Designing a minibinder against bacterial deoxyribose-phosphate aldolase

The binder covers a surface of bacterial deoxyribose-phosphate aldolase where the enzyme's N-terminal segment meets helices, strands and loops from much later in the chain. The binder is a helical miniprotein of 63 residues.

Target sequence: MLKLESFIDHTLLKPETTSNDIRKLCKEAREYNFRTVCINPSYIELAVSELKNTDVAVGTVCGFPLGATRTEIKVYEAETAENSGASEIDMVANIGAIKEGAFELVKKDIARVRRALVGSTVLKVILECALLDDEEIESAAKIVADCGADFVKTSTGFFGGATLHHVSLLFNTVGKKTGIKAAGGIRDVKTVLAMIEAGASRIGTSSAVSIMEEYRNRSNNAGS

Starting binder: QTKAEKESADFLYLLMMYVQSVFNGGMTEEDRKELIEEIKEFLKTVEDPERRERMEDALEDLQ

Predicted structure:
């Protein structure tokens, strides 16, 4: 049976987020059965507690949002997140290294984080596509796939959002074996469905509840 | 609903079912077989060559 909620990472990454905001996010996620919540690392244990005995996974971020911290710090952040109960981790690639074509550095950064995750943890790698040209996106996406990441992800949401062009480019480059996560600025059903048609297999959004309510209403009206 | 609108809706449904099965959790053998048959039925009448190629690729992967 088709479940649009299984495509959705219910996201709250704003720096002013409180623990009560996270409790509300987790309540919404278990009520709608979203694939994950996506939260900042200091809230992993709270989210794990709130989602215990549910099918909703805890997702977090690593090297977020700039991707510019040291590789060993990204490794420690990823290891700590996994040990704290996160099941999915969205790391940010070294964007500056991509821009200057330092692809061995890009590869080593991603590969070290991949290797540090010893469980079945899903790894997604954010490229920040709005800051890259098409050739840079293609080159970096191939590295992401070669390092064994489960997804390549368009955007942090802090420096521009997903576009259909970016999703299509990622899909045509690596999409048959590597998932595509579209994130940033996705606020309605039309956009979600367009991103999936373009090649996205996961959607990151802070508007997940309103999207699901709109989708439910469209389905009811189509059935009438 | 025009033939083109129906084909578009059917394509999106099958695409989302395929993506859900591959990226969002394991698929039972029964679910896989059912999806294969639905894609084969779609391919009998699809007119859009890009949609045909996408569903042919999905079928190859599922088989």
């Amino acid at each position: 049976m088709l479940k649009l909620e299984s495509f959705i990472d219910h996201t709250l990454l704003k720096p002013e987020t409180t623990s009560n905001d996270i409790r509300k996010l987790c309540k919404e996620a278990r009520e709608y059965n979203f694939r994950t919540v996506c939260i900042n690392p200091s809230y992993i244990e709270l989210a794990v507690s709130e989602l215990k005995n549910t099918d909703v996974a805890v997702g977090t971020v690593c090297g977020f949002p700039l991707g510019a911290t040291r590789t060993e710090i990204k490794v420690y952040e990823a290891e700590t997140a996994e040990n704290s109960g996160a099941s999915e981790i969205d790391m940010v690639a070294n964007i500056g290294a991509i821009k200057e074509g330092a692809f061995e550095l890009v590869k080593k950064d991603i590969a070290r984080v991949r290797r540090a995750l010893v469980g079945s943890t899903v790894l997604k790698v954010i490229l920040e596509c709005a800051l890259l040209d098409d050739e840079e996106i293609e080159s970096a996406a191939k590295i992401v796939a070669d390092c064994g990441a489960d997804f390549v992800k368009t955007s942090t949401g802090f420096f521009g959002g997903a576009t259909l062009h970016h999703v299509s480019l990622l899909f045509n480059t690596v999409g048959k074996k590597t998932g595509i996560k579209a994130a940033g600025g996705i606020r309605d059903v039309k956009t979600v469905l367009a991103m999936i048609e373009a090649g996205a297999s996961r959607i990151g959004t802070s508007s997940a509840v309103s999207i699901m309510e709109e989708y439910r209403n469209r389905s009811n009206n189509a059935g009438s | 609903q025009t033939k083109a609108e129906k084909e578009s809706a059917d394509f999106l449904y099958l695409l989302m079912m395929y993506v859900q099965s591959v990226f969002n959790g394991g698929m039972t053998e029964e679910d896989r077989k059912e999806l294969i048959e639905e894609i084969k039925e779609f391919l009998k009448t699809v007119e859009d060559p890009e949609r045909r190629e996408r569903m042919e690729d999905a079928l190859e992967d599922l088989q």

All structures and binding effects here are computed rather than measured, and may be mistaken. Each variant carries substitutions in the binder and is compared with the current lead, at first the starting design.

Is L15->I/Q20->Y/G25->A a favourable change for binding? Binder L15 rests against target E197, and G25 has no stable contact. Binder Q20 hydrogen-bonds to the backbone of target M1 and K3 and lies against L2 and F7. No, the change is predicted to be very unfavourable. I15 and A25 make no lasting contact, Y20 only leans on target S6, and binder Y13 loses target L2. The missing hydrogen bonds may matter, but no substitution can be blamed alone.

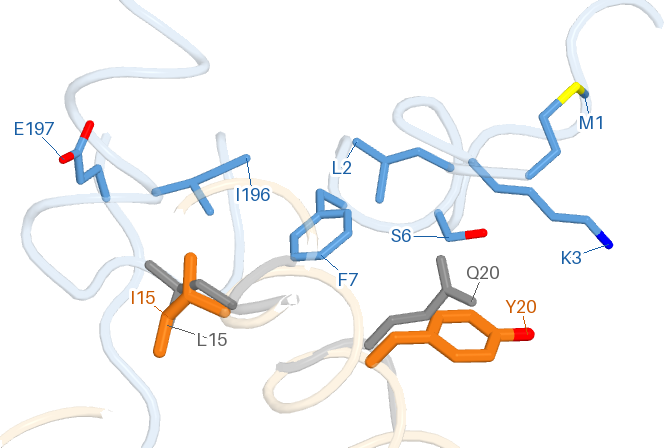
Q20->Y and L15->I near target L2, S6, F7 and E197, with old side chains gray, new ones orange and target residues blue. Here and below, any dashes link polar atoms that lie close in one sampled model; the description keeps to bonds found in a majority of the models.

What's the likely effect of L15->R/Q20->L/R54->Q? L15 and Q20 start with the same contacts, while R54, on the binder's third helix, lies against target F171 and hydrogen-bonds to the E197 backbone. Likely a large loss in binding. R15 bonds to the backbone of target I196, G199 and A200, but L20 keeps only F7 and Q54 only F171. The new bonds apparently cannot make up for what is given away.

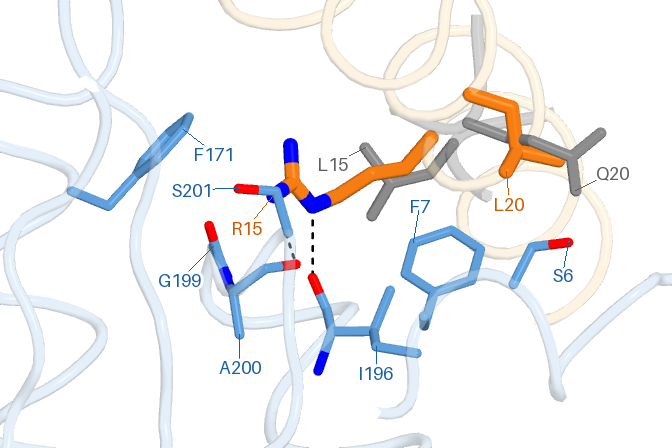
L15->R and Q20->L beside target F7, I196, G199 and A200.

What is the expected binding outcome of M17->F/V19->M/N24->Y? Binder M17 touches target M1 and L2, and V19 touches target F7 and S201. N24, in a binder loop, hydrogen-bonds to target R202 and the S6 backbone. Probably greatly diminished binding. The variant has no reliable modelled placement, so contacts cannot explain the result, though three larger side chains may crowd the interface.

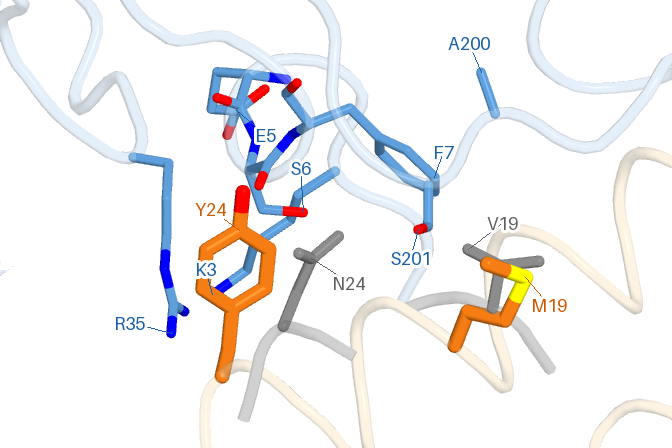
N24->Y and V19->M, laid onto the earlier design's pose, near target S6, F7, R35 and S201.

Will M16->I/Q20->W/G25->A let the binder engage the target more strongly? Binder M16 sits among target L2, F7, L193 and I196, Q20 bonds to the target's N-terminal backbone, and G25 has no regular partner. No, much less strongly, by prediction. No trustworthy bound arrangement emerges. Branched isoleucine and bulky tryptophan may fit poorly where flexible side chains sat, but that is conjecture.

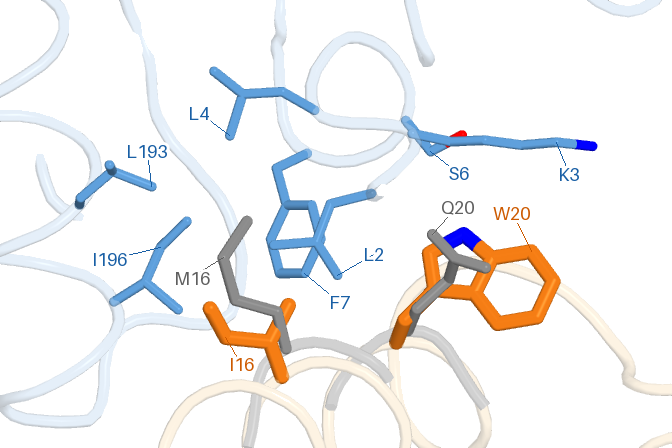
M16->I and Q20->W with target L2, K3, F7, L193 and I196.

If the Y13->A/V19->Q/V22->K variant were made, would it lose grip on the target? Along the binder's first helix, Y13 touches target L2, V19 touches target F7 and S201, and V22 makes no lasting contact. No, its grip is predicted to tighten. A13 only grazes L2, while Q19 keeps F7 and hydrogen-bonds to the target A200 backbone, and K22 bonds to the target K176 backbone. Longer polar side chains can reach loop backbone groups that valine cannot bond with, which may explain the gain, although the credit cannot be divided. All three substitutions carry forward in the current lead.

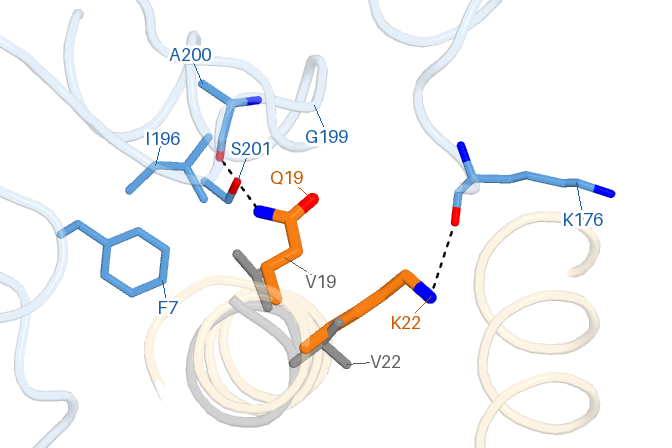
V19->Q and V22->K near target F7, K176 and A200.

Can the R54->K variant out-bind the current lead? Binder R54 lies against target F171 and bonds to the E197 backbone. No, it is predicted to fall short. K54 keeps both contacts and binder R51 gains a salt bridge to target E197, but binder Q19 loses its bond to target A200. Since the charge is unchanged, arginine's reach and broad tip may help seat the binder.

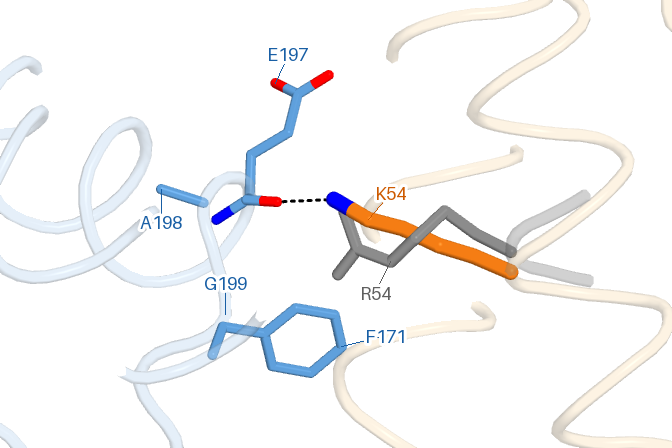
R54->K beside target F171 and E197.

Is M17->I favourable for binding? In the current lead, binder M17 has no persistent contact with the target. The prediction is neutral, neither favourable nor harmful. I17 makes none either, so there is probably little to gain or lose, and methionine stays.

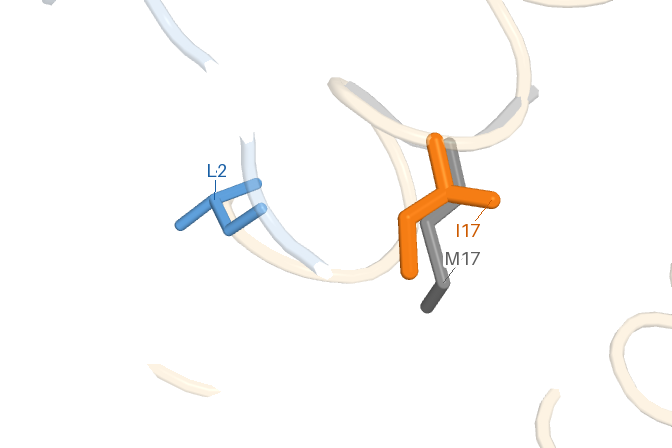
M17->I near target L2.

What's the likely effect of A13->M/K22->D/D57->Q? Binder A13 grazes target L2, K22 bonds to the target K176 backbone, and binder D57 brushes that same lysine. Likely a large loss in binding. The variant cannot be placed with any certainty. Aspartate cannot donate a hydrogen bond as lysine does, which is one possible cause, but the other substitutions may contribute.

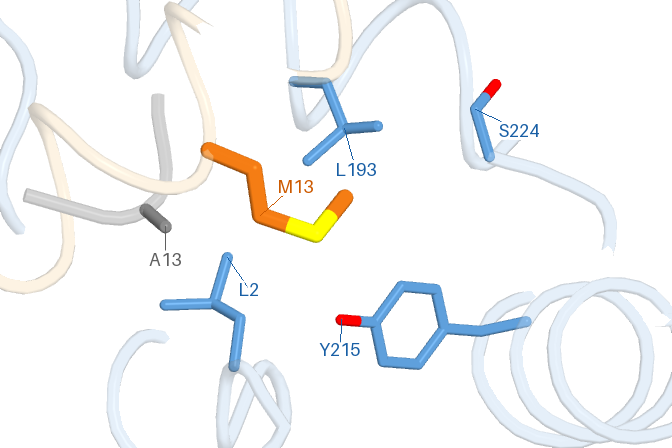
A13->M with target L2, L193, Y215 and S224.

What binding outcome is expected from A13->H? The binder's alanine only just reaches target L2. Probably unchanged binding. Histidine also only skims L2, suggesting that its extra bulk goes unused at this edge of the interface. A13 is kept.

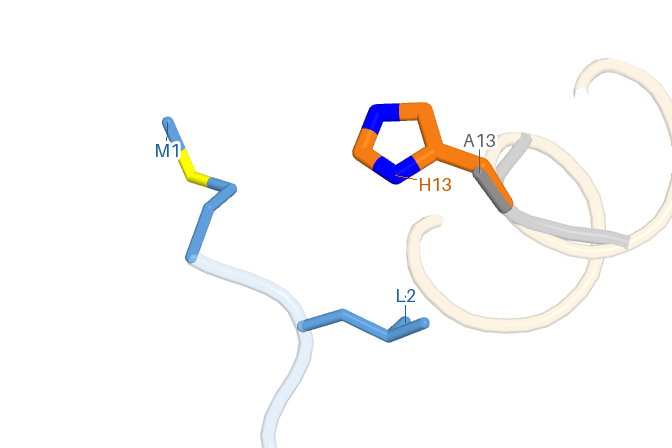
A13->H near target M1 and L2.

Will Q19->F let the binder engage the target more strongly? Binder Q19 rests on target F7 and bonds to the A200 backbone. Yes, more strongly, according to the prediction. F19 gives up the hydrogen bond but nestles among target F7, F171, I196, G199, A200 and S201. The ring seems to fill a largely hydrophobic hollow that glutamine leaves partly empty, and burying that surface probably outweighs the lost bond. This variant becomes the current lead.

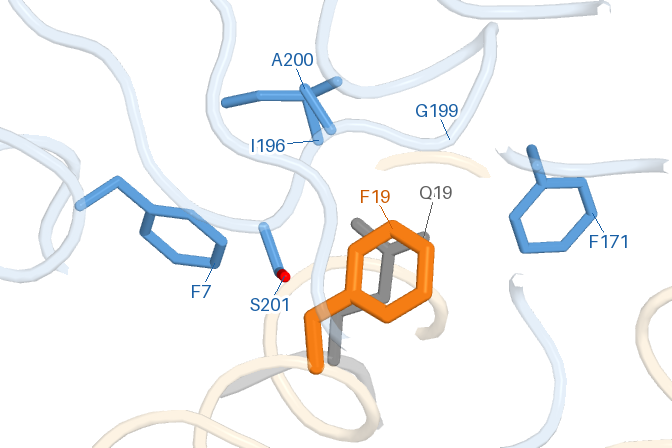
Q19->F among target F7, F171, I196, G199, A200 and S201.

Would an E7->D/S8->R/F19->Q variant lose grip on the target? Binder E7 and S8 have no stable target partners, while F19 occupies the hollow by target F7, F171 and I196. Yes, its grip is expected to loosen greatly. There is no dependable bound structure to inspect. Removing the ring probably accounts for part of the loss, since glutamine already compares poorly with it.

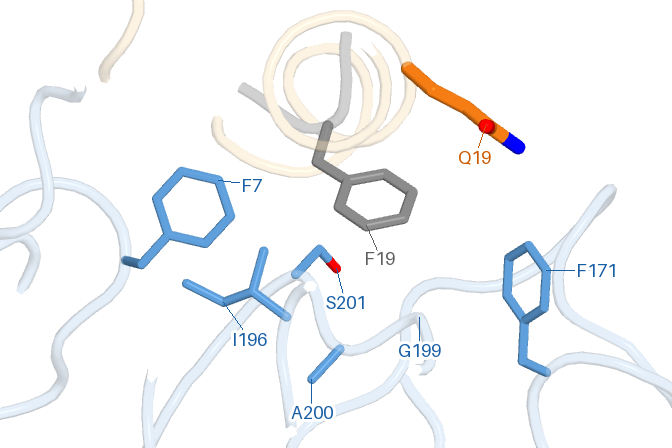
F19->Q with target F7, F171, I196 and A200.

Can S8->R/F19->Q/S21->G out-bind the current lead? Neither binder serine holds the target, whereas F19 sits against target F7, F171 and their neighbours. No, its computed binding falls far short. Its placement is again uncertain. The ring is gone, and glycine may weaken the first helix. S8->R occurs in both this variant and the previous one, so it cannot be cleared either.

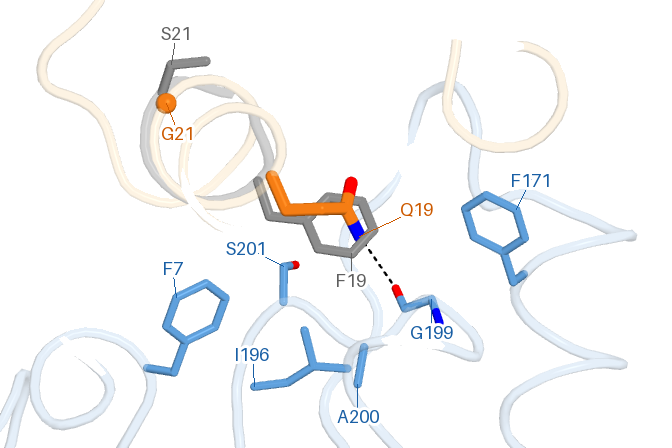
F19->Q and S21->G near target F7, F171, I196 and S201.

Is M17->L a favourable change? Binder M17 now lightly brushes target L2. It is predicted to be neutral. Leucine settles against L2 more fully, but this peripheral contact appears to add little, and the current lead stays.

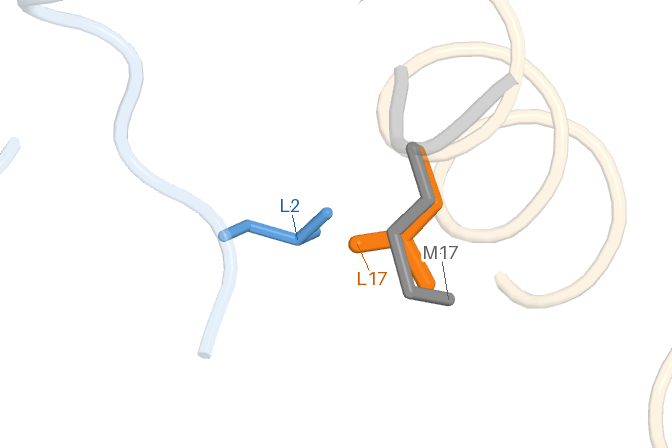
M17->L beside target L2.

What's the likely effect of A13->F/Q20->T/K22->R? Binder A13 grazes target L2, Q20 now hydrogen-bonds to target S6 and R35, and K22 bonds to the target K176 backbone. Likely no real change. F13 rests on L2, T20 loses the glutamine's bonds and only brushes target F7, and R22 preserves the K176 bond. Gains and losses may cancel, or each may be small. None of these substitutions is kept.

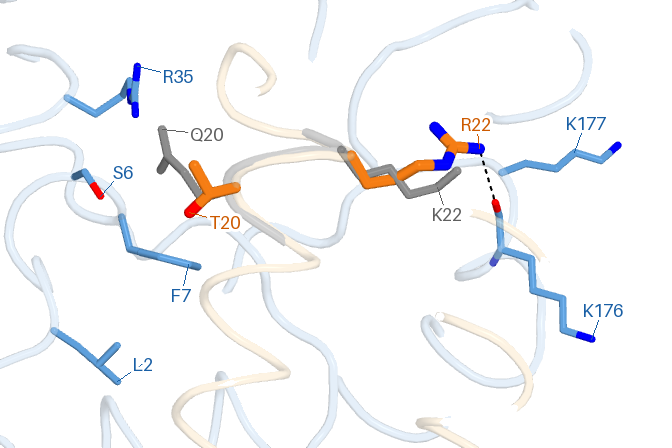
Q20->T and K22->R near target S6, F7, R35 and K176.

What is the expected binding outcome of A9->E? Binder A9 lies in the first helix without a regular target contact. Probably unchanged binding. Glutamate finds no partner either, presumably because it is too far from the target, and alanine stays.

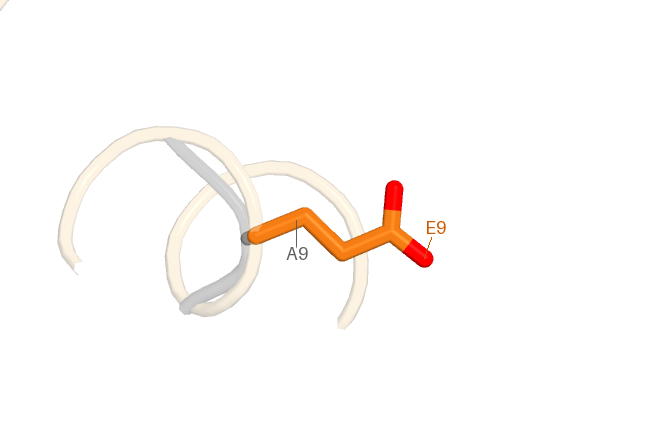
A9->E, with no target residue close enough to be drawn.

The best design overall carries Y13->A/V19->F/V22->K relative to the start. It is predicted to bind better than the starting design, and its interface is modelled with confidence.

Final binder: QTKAEKESADFLALLMMYFQSKFNGGMTEEDRKELIEEIKEFLKTVEDPERRERMEDALEDLQ

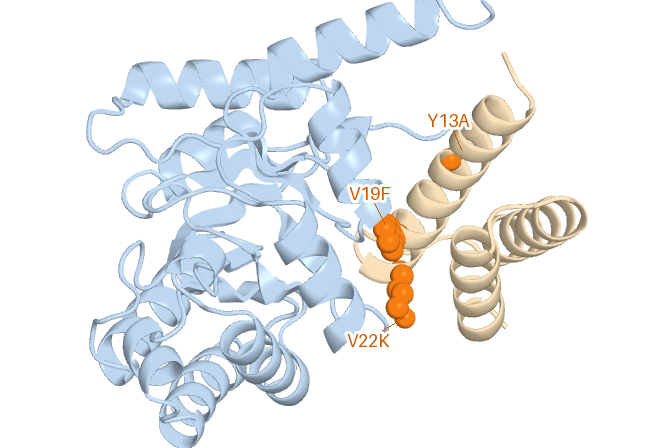
The final complex, with the target pale blue, the binder pale orange and the side chains of Y13->A/V19->F/V22->K as orange spheres.

The predictions favour a binder whose first helix presents a hydrophobic face. The clearest evidence is for phenylalanine at position 19, in the hollow by target F7, F171 and I196. Beside it, binder M16 meets target L2, L4, F7 and I196, and binder F23 meets target F151, T178, G179 and S201. Binder F11, L12 and L15 lie around target E197. These supporting roles rest mainly on modelled contacts, as none of those residues is varied alone.

Around this core, the predictions favour long hydrogen-bond donors that reach the target backbone: lysine or perhaps arginine at binder position 22 for target K176, and arginine rather than lysine at 54 for target E197. Binder Q20 and N24 add bonds around target S6, R35 and R202, while binder R51 and D57 form salt bridges with target E197 and K176. Single substitutions at binder positions 9, 13 and 17 make little predicted difference. The predictions argue against giving up F19 or R54 and, less certainly because these changes come in combinations, against replacing L15 or M16, putting bulky aromatics at 20 or 24, or placing an acid at 22.